Engineer: The target is a VOC domain-containing protein: MEQSIQAWLNVKSSRKALEFYKQAFSAIETYCLDMGDDGVVAKLSVVGAEFWIGEESPDHKNFSPESLGGATTRMVLITDSPEKLFDRALKAGASQIFPVSTAHGWKLGRVVDPFGHHWEIGHPVEN

The starting nanobody, numbered sequentially, is: EVQLVESGGGVVQPGGSLRLSCVASRIDYKLDYVAWYRQTPGNQRDWLATINKLDWINYADSVKGRFTVSRDNAKNTVYLQMNSLRPEDTALYYCRDLAYQYWGQGTLVTVSS

Here is the predicted structure of the unmutated complex.
Amino acid sequence: MEQSIQAWLNVKSSRKALEFYKQAFSAIETYCLDMGDDGVVAKLSVVGAEFWIGEESPDHKNFSPESLGGATTRMVLITDSPEKLFDRALKAGASQIFPVSTAHGWKLGRVVDPFGHHWEIGHPVEN
Amino acid sequence: EVQLVESGGGVVQPGGSLRLSCVASRIDYKLDYVAWYRQTPGNQRDWLATINKLDWINYADSVKGRFTVSRDNAKNTVYLQMNSLRPEDTALYYCRDLAYQYWGQGTLVTVSS
């Protein structure tokens, strides 16, 4: 078995988040458990890279960015086509933090999704 | 270098109403993703409501039905309309752009009996 690390993103509206990530990043749902009034627990794949989403559970200290007023992490989505994915994220409802540009050895832009998670979208560049 | 500035706080009787305003320091900045919080002395800030770019709005249970968030894009302003105010609503109220991780000074609301 190959080791991996997968993020779990807490949100206030997990059903809406599932729909957003499918639209924005062409995510494929590889696991989904319907929790009724507690939303969904889902695993998503974006070109083989996997992450989890679920409804926040403050009683277990699993807070959403909405509840905290920010996130403690940000996601870095490595892609050969950053402008395309950036534009798709905006059309799906994300908000621009900064546009795709090249600086400090990276070509990338940054968005915040409708649930408060930040995504840097890009790739390293060679000089 | 964008800051959000809260205003509209004041003293009001129980059962009264106030409307808070949240504006960006630059008029060309769009208020796509704004949340409201409040803080009482000795306690952590409590989330109250969020409005995002899709006009999806979430409210905390403690204010649902009494508080309403709205956006006026022509004035680049987000509002928090607070109705049926109670003494326990006395707090320092903050708005925050969730794209920027800054807290402003806040605006004080006092509900006095």

All structures and binding effects here are computed predictions, not measurements.

Does changing the binder's Lys30 to Arg compromise binding?

Analyst: Yes, predicted binding weakens. Lys30, in CDR1, has no stable contact with the target, yet the variant has no reliable pose. The contacts don't explain why.

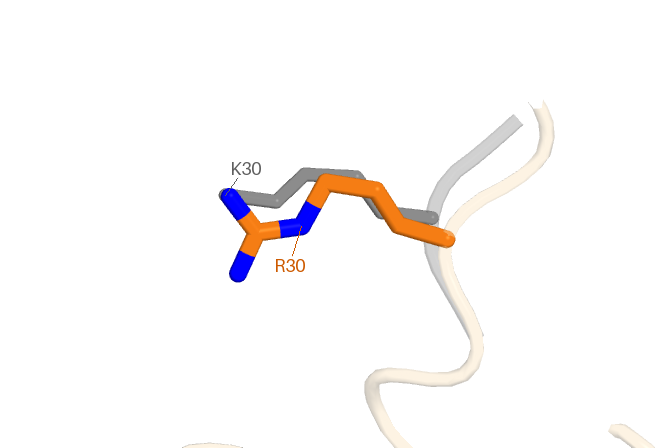
Lys30 to Arg, with the old side chain gray and the new one orange; target residues, blue in close-ups, are too distant to appear. Throughout, dashed lines are the polar contacts of just the one model drawn; a bond that most other predictions lack is treated as absent in the text.

Engineer: Does Trp56 to Asp hurt or help?

Analyst: It hurts, by prediction. This CDR2 tryptophan rests against the target's Lys16, Pro114 and Phe115. A small, charged aspartate probably cannot cover that largely nonpolar patch, and the placement becomes uncertain.

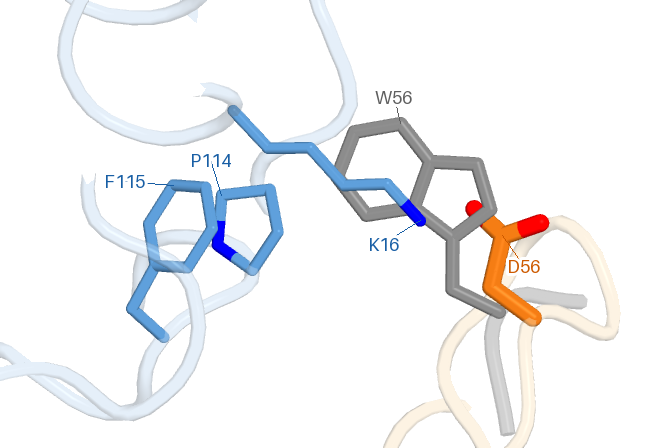
Trp56 to Asp, overlaid on the earlier pose, near target Lys16, Pro114 and Phe115.

Engineer: Do Ala99 to Arg and Gln101 to Arg leave binding intact?

Analyst: No, modelled binding is impaired. In CDR3, Ala99 grazes the target's Ile97, Val112 and His118, while Gln101 brushes its Gly70 and Ala71. The variant doesn't dock convincingly, perhaps because these neighbors offer arginine no opposite charge.

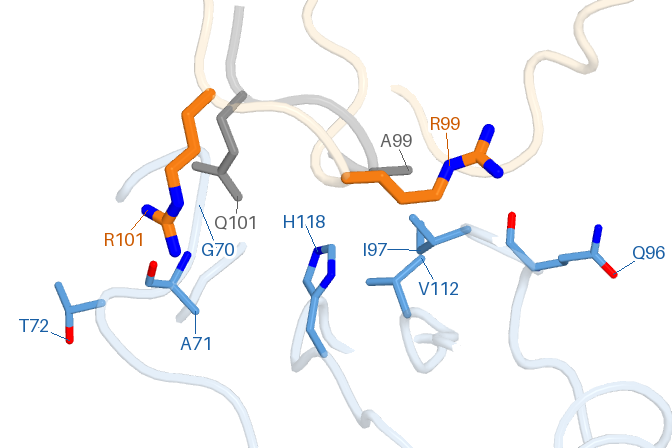
Ala99 to Arg and Gln101 to Arg, overlaid near target Gly70, Ile97 and His118.

Engineer: Is affinity preserved with Trp56 to Gly and Leu98 to Tyr?

Analyst: No, predicted affinity drops, and no clear pose emerges. Glycine removes the ring covering the target's Pro114 and Phe115. Leu98, in CDR3, lies against target Gly69 and bonds through its backbone to His118. Tyrosine might crowd that spot, but its effect isn't isolated.

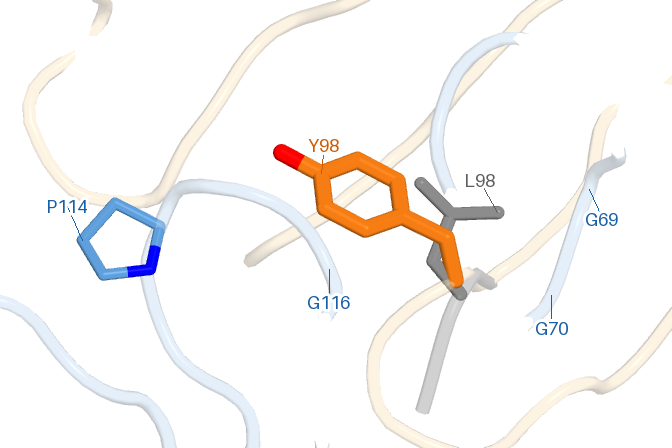
Leu98 to Tyr, overlaid near target Gly69 and Gly70.

Engineer: Are Lys53 to Arg and Trp56 to Asn bad news?

Analyst: Yes, computed binding suffers, with the pose unresolved. Lys53, in CDR2, hydrogen-bonds to the target's Ala94 backbone, which arginine could in principle do too. I suspect the missing tryptophan, given the earlier losses there.

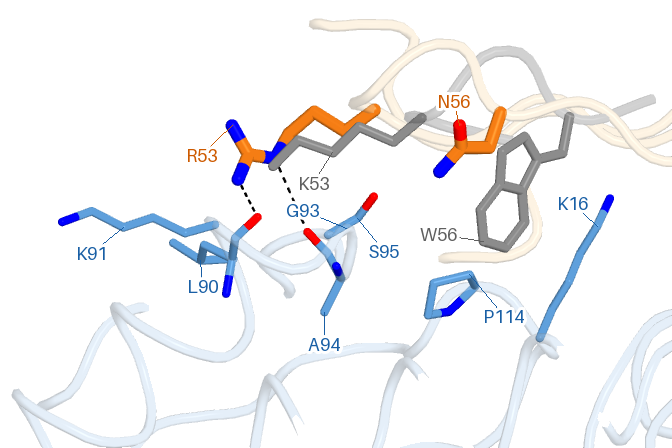
Lys53 to Arg and Trp56 to Asn near target Lys16, Ala94 and Pro114.

Engineer: Do Tyr33 to Thr and Asn58 to Thr compromise binding?

Analyst: Yes, it is predicted to weaken. Tyr33, in CDR1, leans on the target's Val112, Pro114, Phe115 and Gly116, hydrogen-bonding to the backbone at Pro114 and Gly116. Asn58, in CDR2, bonds to target Glu66. The variant has no dependable pose, and threonine may be too short at either site.

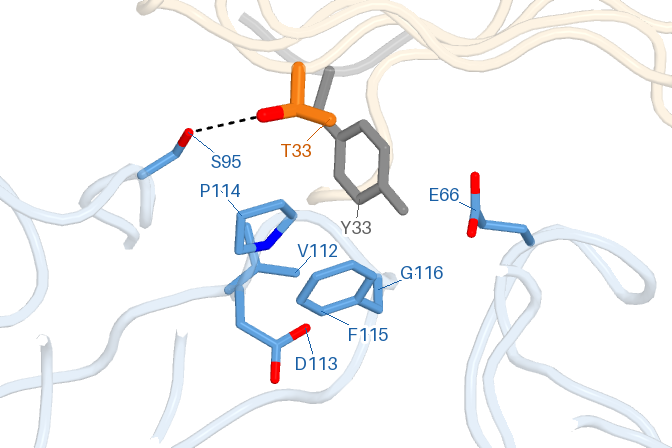
Tyr33 to Thr near target Val112, Pro114 and Gly116.

Engineer: Do Tyr33 to Pro and Leu54 to Val hurt or help?

Analyst: They hurt modelled binding and leave the docking unclear. Proline lacks tyrosine's reach and constrains the backbone, while valine shortens the CDR2 side chain touching target Gly93. Either could be responsible.

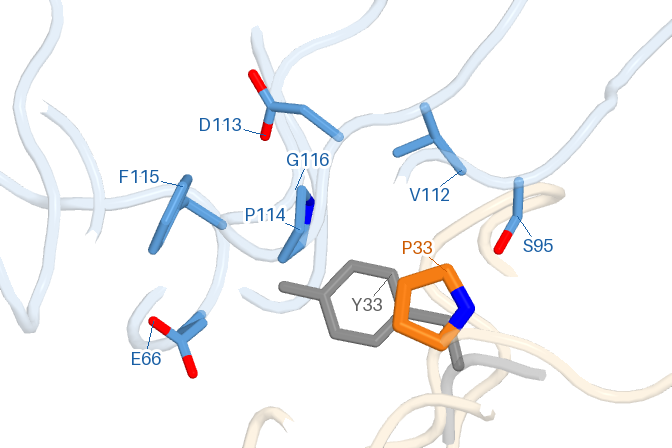
Tyr33 to Pro near target Pro114, Phe115 and Gly116.

Engineer: Does Arg96 to Asn leave binding intact?

Analyst: Yes, and predicted binding improves, making this the running best. Arg96, in CDR3, presses on target Gly69 and hydrogen-bonds to its backbone, whereas asparagine only skims it. The binder's Asp32 also loses its bond to target Ser95. Lost contacts don't explain a gain, though burying arginine's bulk and charge may be costly.

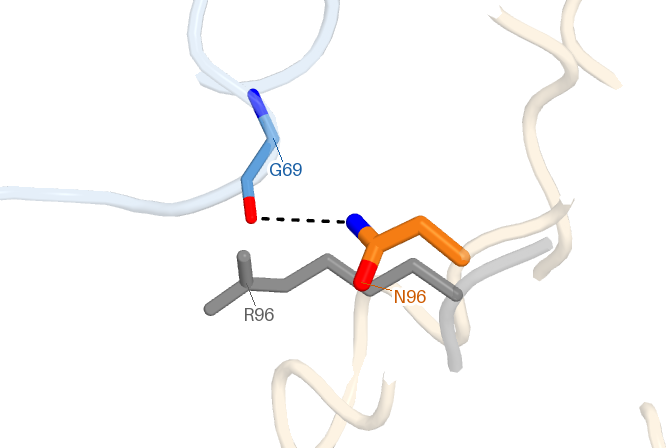
Arg96 to Asn beside target Gly69.

Engineer: Does affinity survive Asn52 to Phe and Lys53 to Val?

Analyst: No, predicted affinity falls sharply, with no trustworthy pose. These CDR2 residues hydrogen-bond to the target backbone at Pro114 and Ala94, respectively. Neither new side chain can do that, which may leave backbone groups without partners.

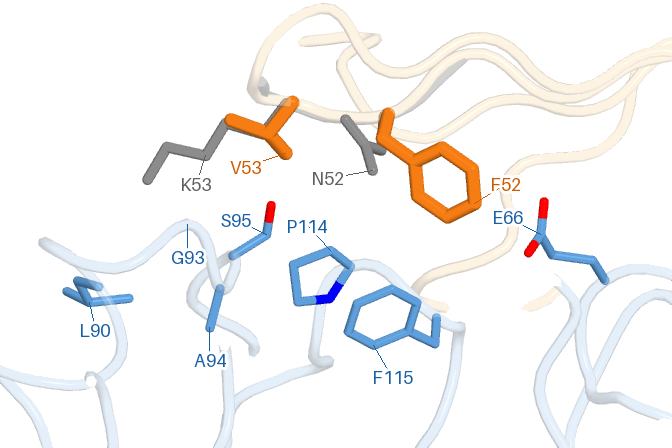
Asn52 to Phe and Lys53 to Val, overlaid near target Ala94 and Pro114.

Engineer: Are Tyr100 to Phe and Gln101 to Leu bad news?

Analyst: Yes, modelled binding suffers badly, and the placement is uncertain. Tyr100, in CDR3, hydrogen-bonds to the target's Ile97 backbone, and Gln101 lightly touches its Gly69 to Ala71 stretch. Both side chains lose their polar tips, so the cause is ambiguous.

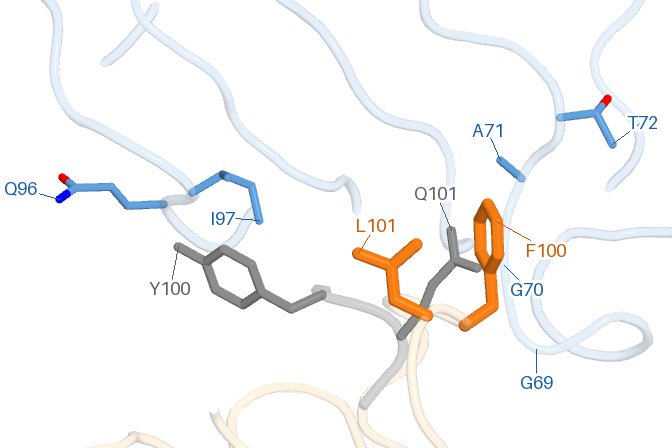
Tyr100 to Phe and Gln101 to Leu, overlaid near target Gly69 and Ile97.

Engineer: Do Tyr100 to Val and Gln101 to Leu compromise binding?

Analyst: Yes, severely, by prediction, again without a settled pose. Valine gives up the ring as well as the hydroxyl. Leu101 is common to both losses and may suit the target's exposed glycine backbone poorly, but it isn't tested alone.

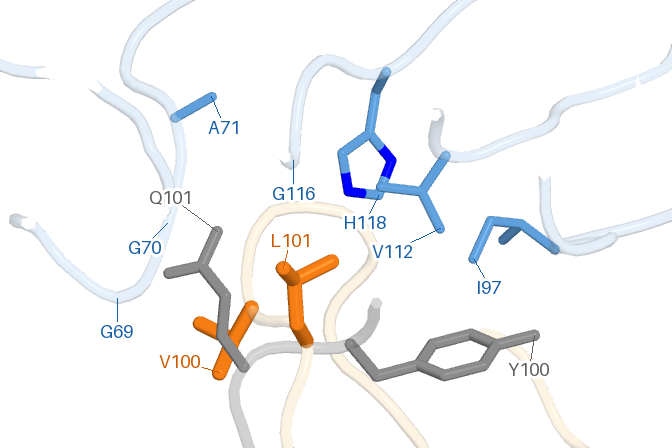
Tyr100 to Val and Gln101 to Leu near target Gly69 and Ile97.

Engineer: Do Tyr33 to Trp and Leu54 to Phe hurt or help?

Analyst: They hurt predicted binding greatly. Larger rings replace side chains already touching the target at Pro114 and Gly93, respectively. Crowding could explain why no convincing complex forms.

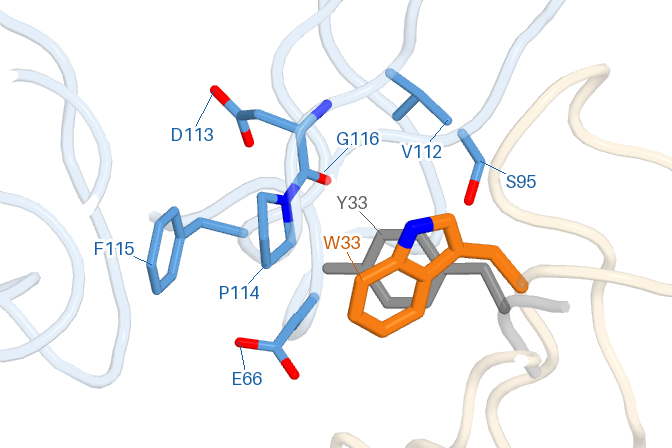
Tyr33 to Trp near target Val112, Pro114 and Gly116.

Engineer: Does Ala99 to Pro leave binding intact?

Analyst: No, computed binding is impaired and the pose becomes doubtful. Alanine's faint contacts with target Ile97, Val112 and His118 explain little, but proline may distort CDR3.

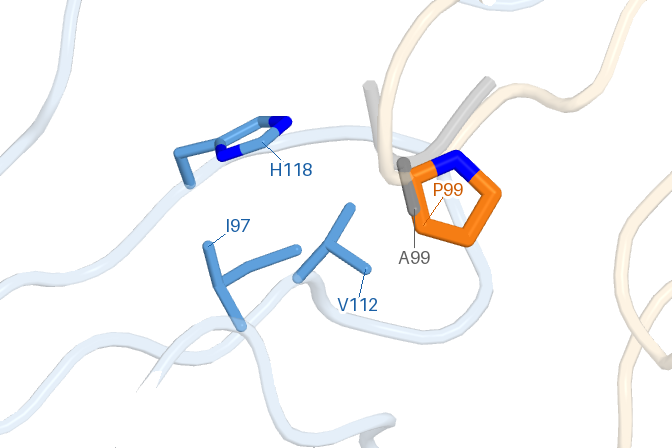
Ala99 to Pro near target Ile97, Val112 and His118.

Engineer: Is affinity preserved with Asp32 to Ser and Tyr33 to Trp?

Analyst: No, predicted affinity drops, with no reliable docking. Asp32, in CDR1, now only grazes target Ser95. Tryptophan again removes the hydroxyl and adds bulk beside target Pro114, so it is the likelier cause.

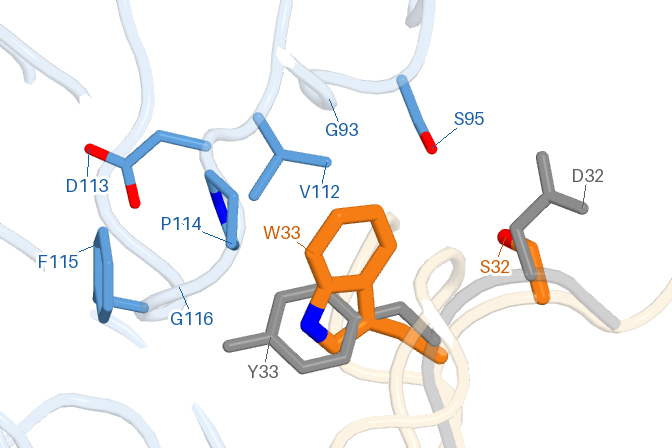
Asp32 to Ser and Tyr33 to Trp near target Ser95 and Pro114.

Engineer: Are Tyr33 to Met and Tyr100 to Phe bad news?

Analyst: No, good news: predicted binding rises greatly, and both join Asn96 in the running best. Met33 gives up tyrosine's hydrogen bonds but nestles against target Pro114 and Gly116. Phe100 trades its bond to target Ile97 for nonpolar contact, and Asp32 regains its bond to target Ser95. Flexible methionine may fit where shorter or bulkier replacements don't, though the credit can't be divided. Phe100's presence here also points toward Leu101 in the earlier losses.

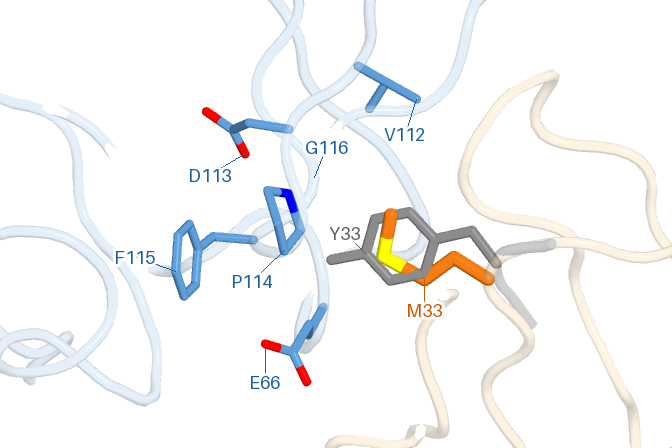
Tyr33 to Met near target Glu66, Pro114 and Gly116.

Engineer: Does Ala99 to Pro compromise binding relative to this running best?

Analyst: Yes, the predicted loss is large. Ala99 now makes a backbone hydrogen bond to target His118. Proline, which has no backbone NH, loses that bond and sits against target Val112. The binder's Met33, Tyr37 and Lys53 also lose contact with Gly116, Gly69 and Ser95, respectively, suggesting a wider shift.

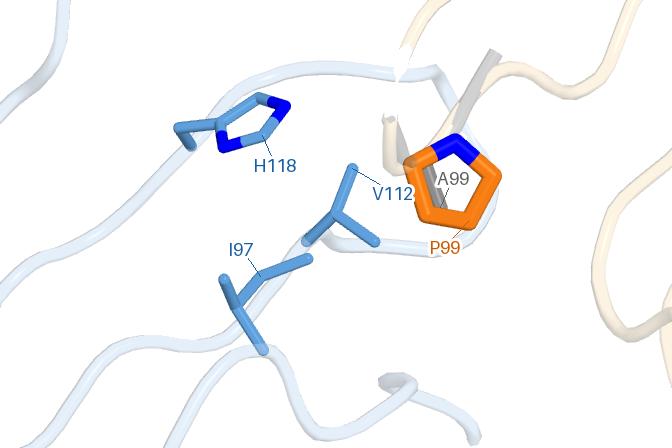
Ala99 to Pro beside target Val112 and His118.

Engineer: Do Leu54 to Ile and Leu98 to Asn hurt or help?

Analyst: They hurt modelled binding considerably. Leu54 lies against target Gly93 and Pro114, while isoleucine merely brushes Ala92 and Gly93. Asn98 keeps Gly69 and adds backbone bonding with target Gly70 and His118, but loses leucine's contact with Glu66. Elsewhere, Asp32 and Asn52 gain contact, but Asn58, Ala99 and Phe100 lose their holds on target Glu66, His118 and Ile97. New bonds apparently don't make up for the poorer fit.

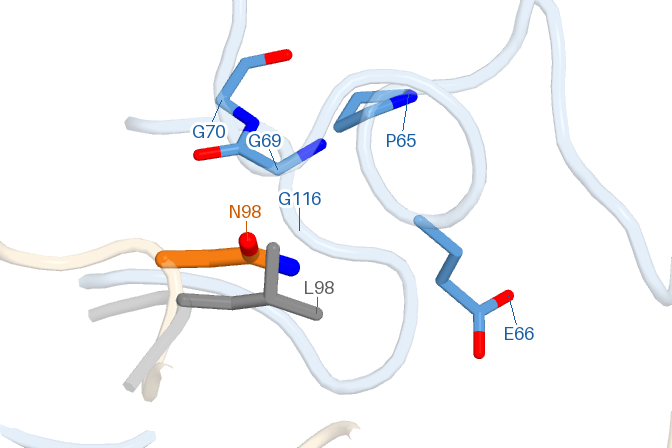
Leu98 to Asn near target Glu66, Gly69 and Gly70.

Engineer: Do Lys30 to Arg and Asn96 to Ala leave binding intact?

Analyst: Yes, predicted binding improves, and both enter the running best. Asn96 has been resting on target Gly69, but neither new residue makes steady contact. Gln101 gains a bond to Gly69's backbone as framework Tyr37 loses one. Met33 reaches target Glu66, while Leu98 leaves it and Lys53 leaves Ser95. Since Arg30 alone was unfavorable earlier, alanine making room is plausible but unproven.

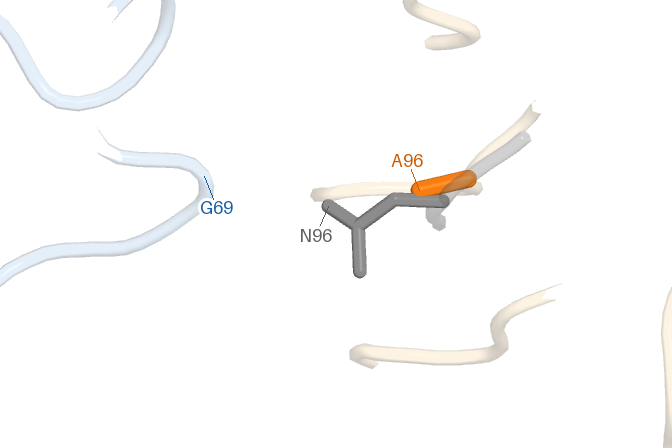
Asn96 to Ala beside target Gly69.

Engineer: Does affinity survive Met33 to Tyr and Lys53 to Ile?

Analyst: No, predicted affinity plunges, leaving no credible pose. Tyrosine displaces a methionine fitted against target Glu66, Pro114, Phe115 and Gly116, and isoleucine cannot make lysine's bond to the Ala94 backbone. Either could matter.

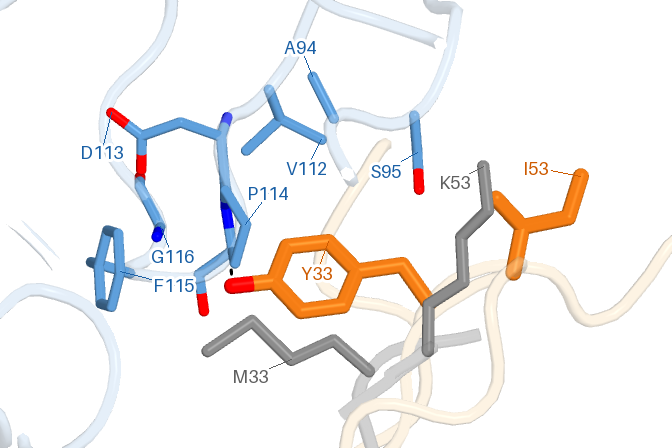
Met33 to Tyr and Lys53 to Ile near target Ala94, Pro114 and Gly116.

Engineer: Which design is best overall?

Analyst: The one carrying Arg30, Met33, Ala96 and Phe100, with a confidently modelled interface and far better predicted binding than the start: EVQLVESGGGVVQPGGSLRLSCVASRIDYRLDMVAWYRQTPGNQRDWLATINKLDWINYADSVKGRFTVSRDNAKNTVYLQMNSLRPEDTALYYCADLAFQYWGQGTLVTVSS

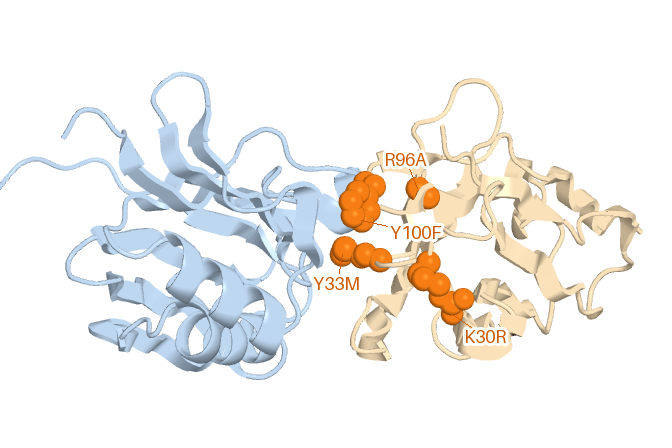
The final complex, with the target pale blue, the binder pale orange and the changed side chains as orange spheres.

Engineer: What does this target want from a binder?

Analyst: The predictions favor nonpolar cover around the target's Pro114 and Phe115, from flexible Met33, broad Trp56 and Leu54, with Phe100 against target Ile97. They favor polar partners nearby: Asp32 for target Ser95, Asn52 and Lys53 for the Pro114 and Ala94 backbone, and Thr50 and Asn58 for Glu66.

Along the target loop around Gly69, they favor a small residue at binder position 96, leucine at 98 and glutamine at 101. Framework Tyr37, Arg45, Trp47 and Trp103 also hold this region, though no replacement tests them.

They disfavor small polar replacements for Trp56, proline at 99, tryptophan at 33, and nonpolar side chains at 52, 53 or 101. Much of that evidence comes from paired replacements and uncertain poses, so individual preferences remain inferences.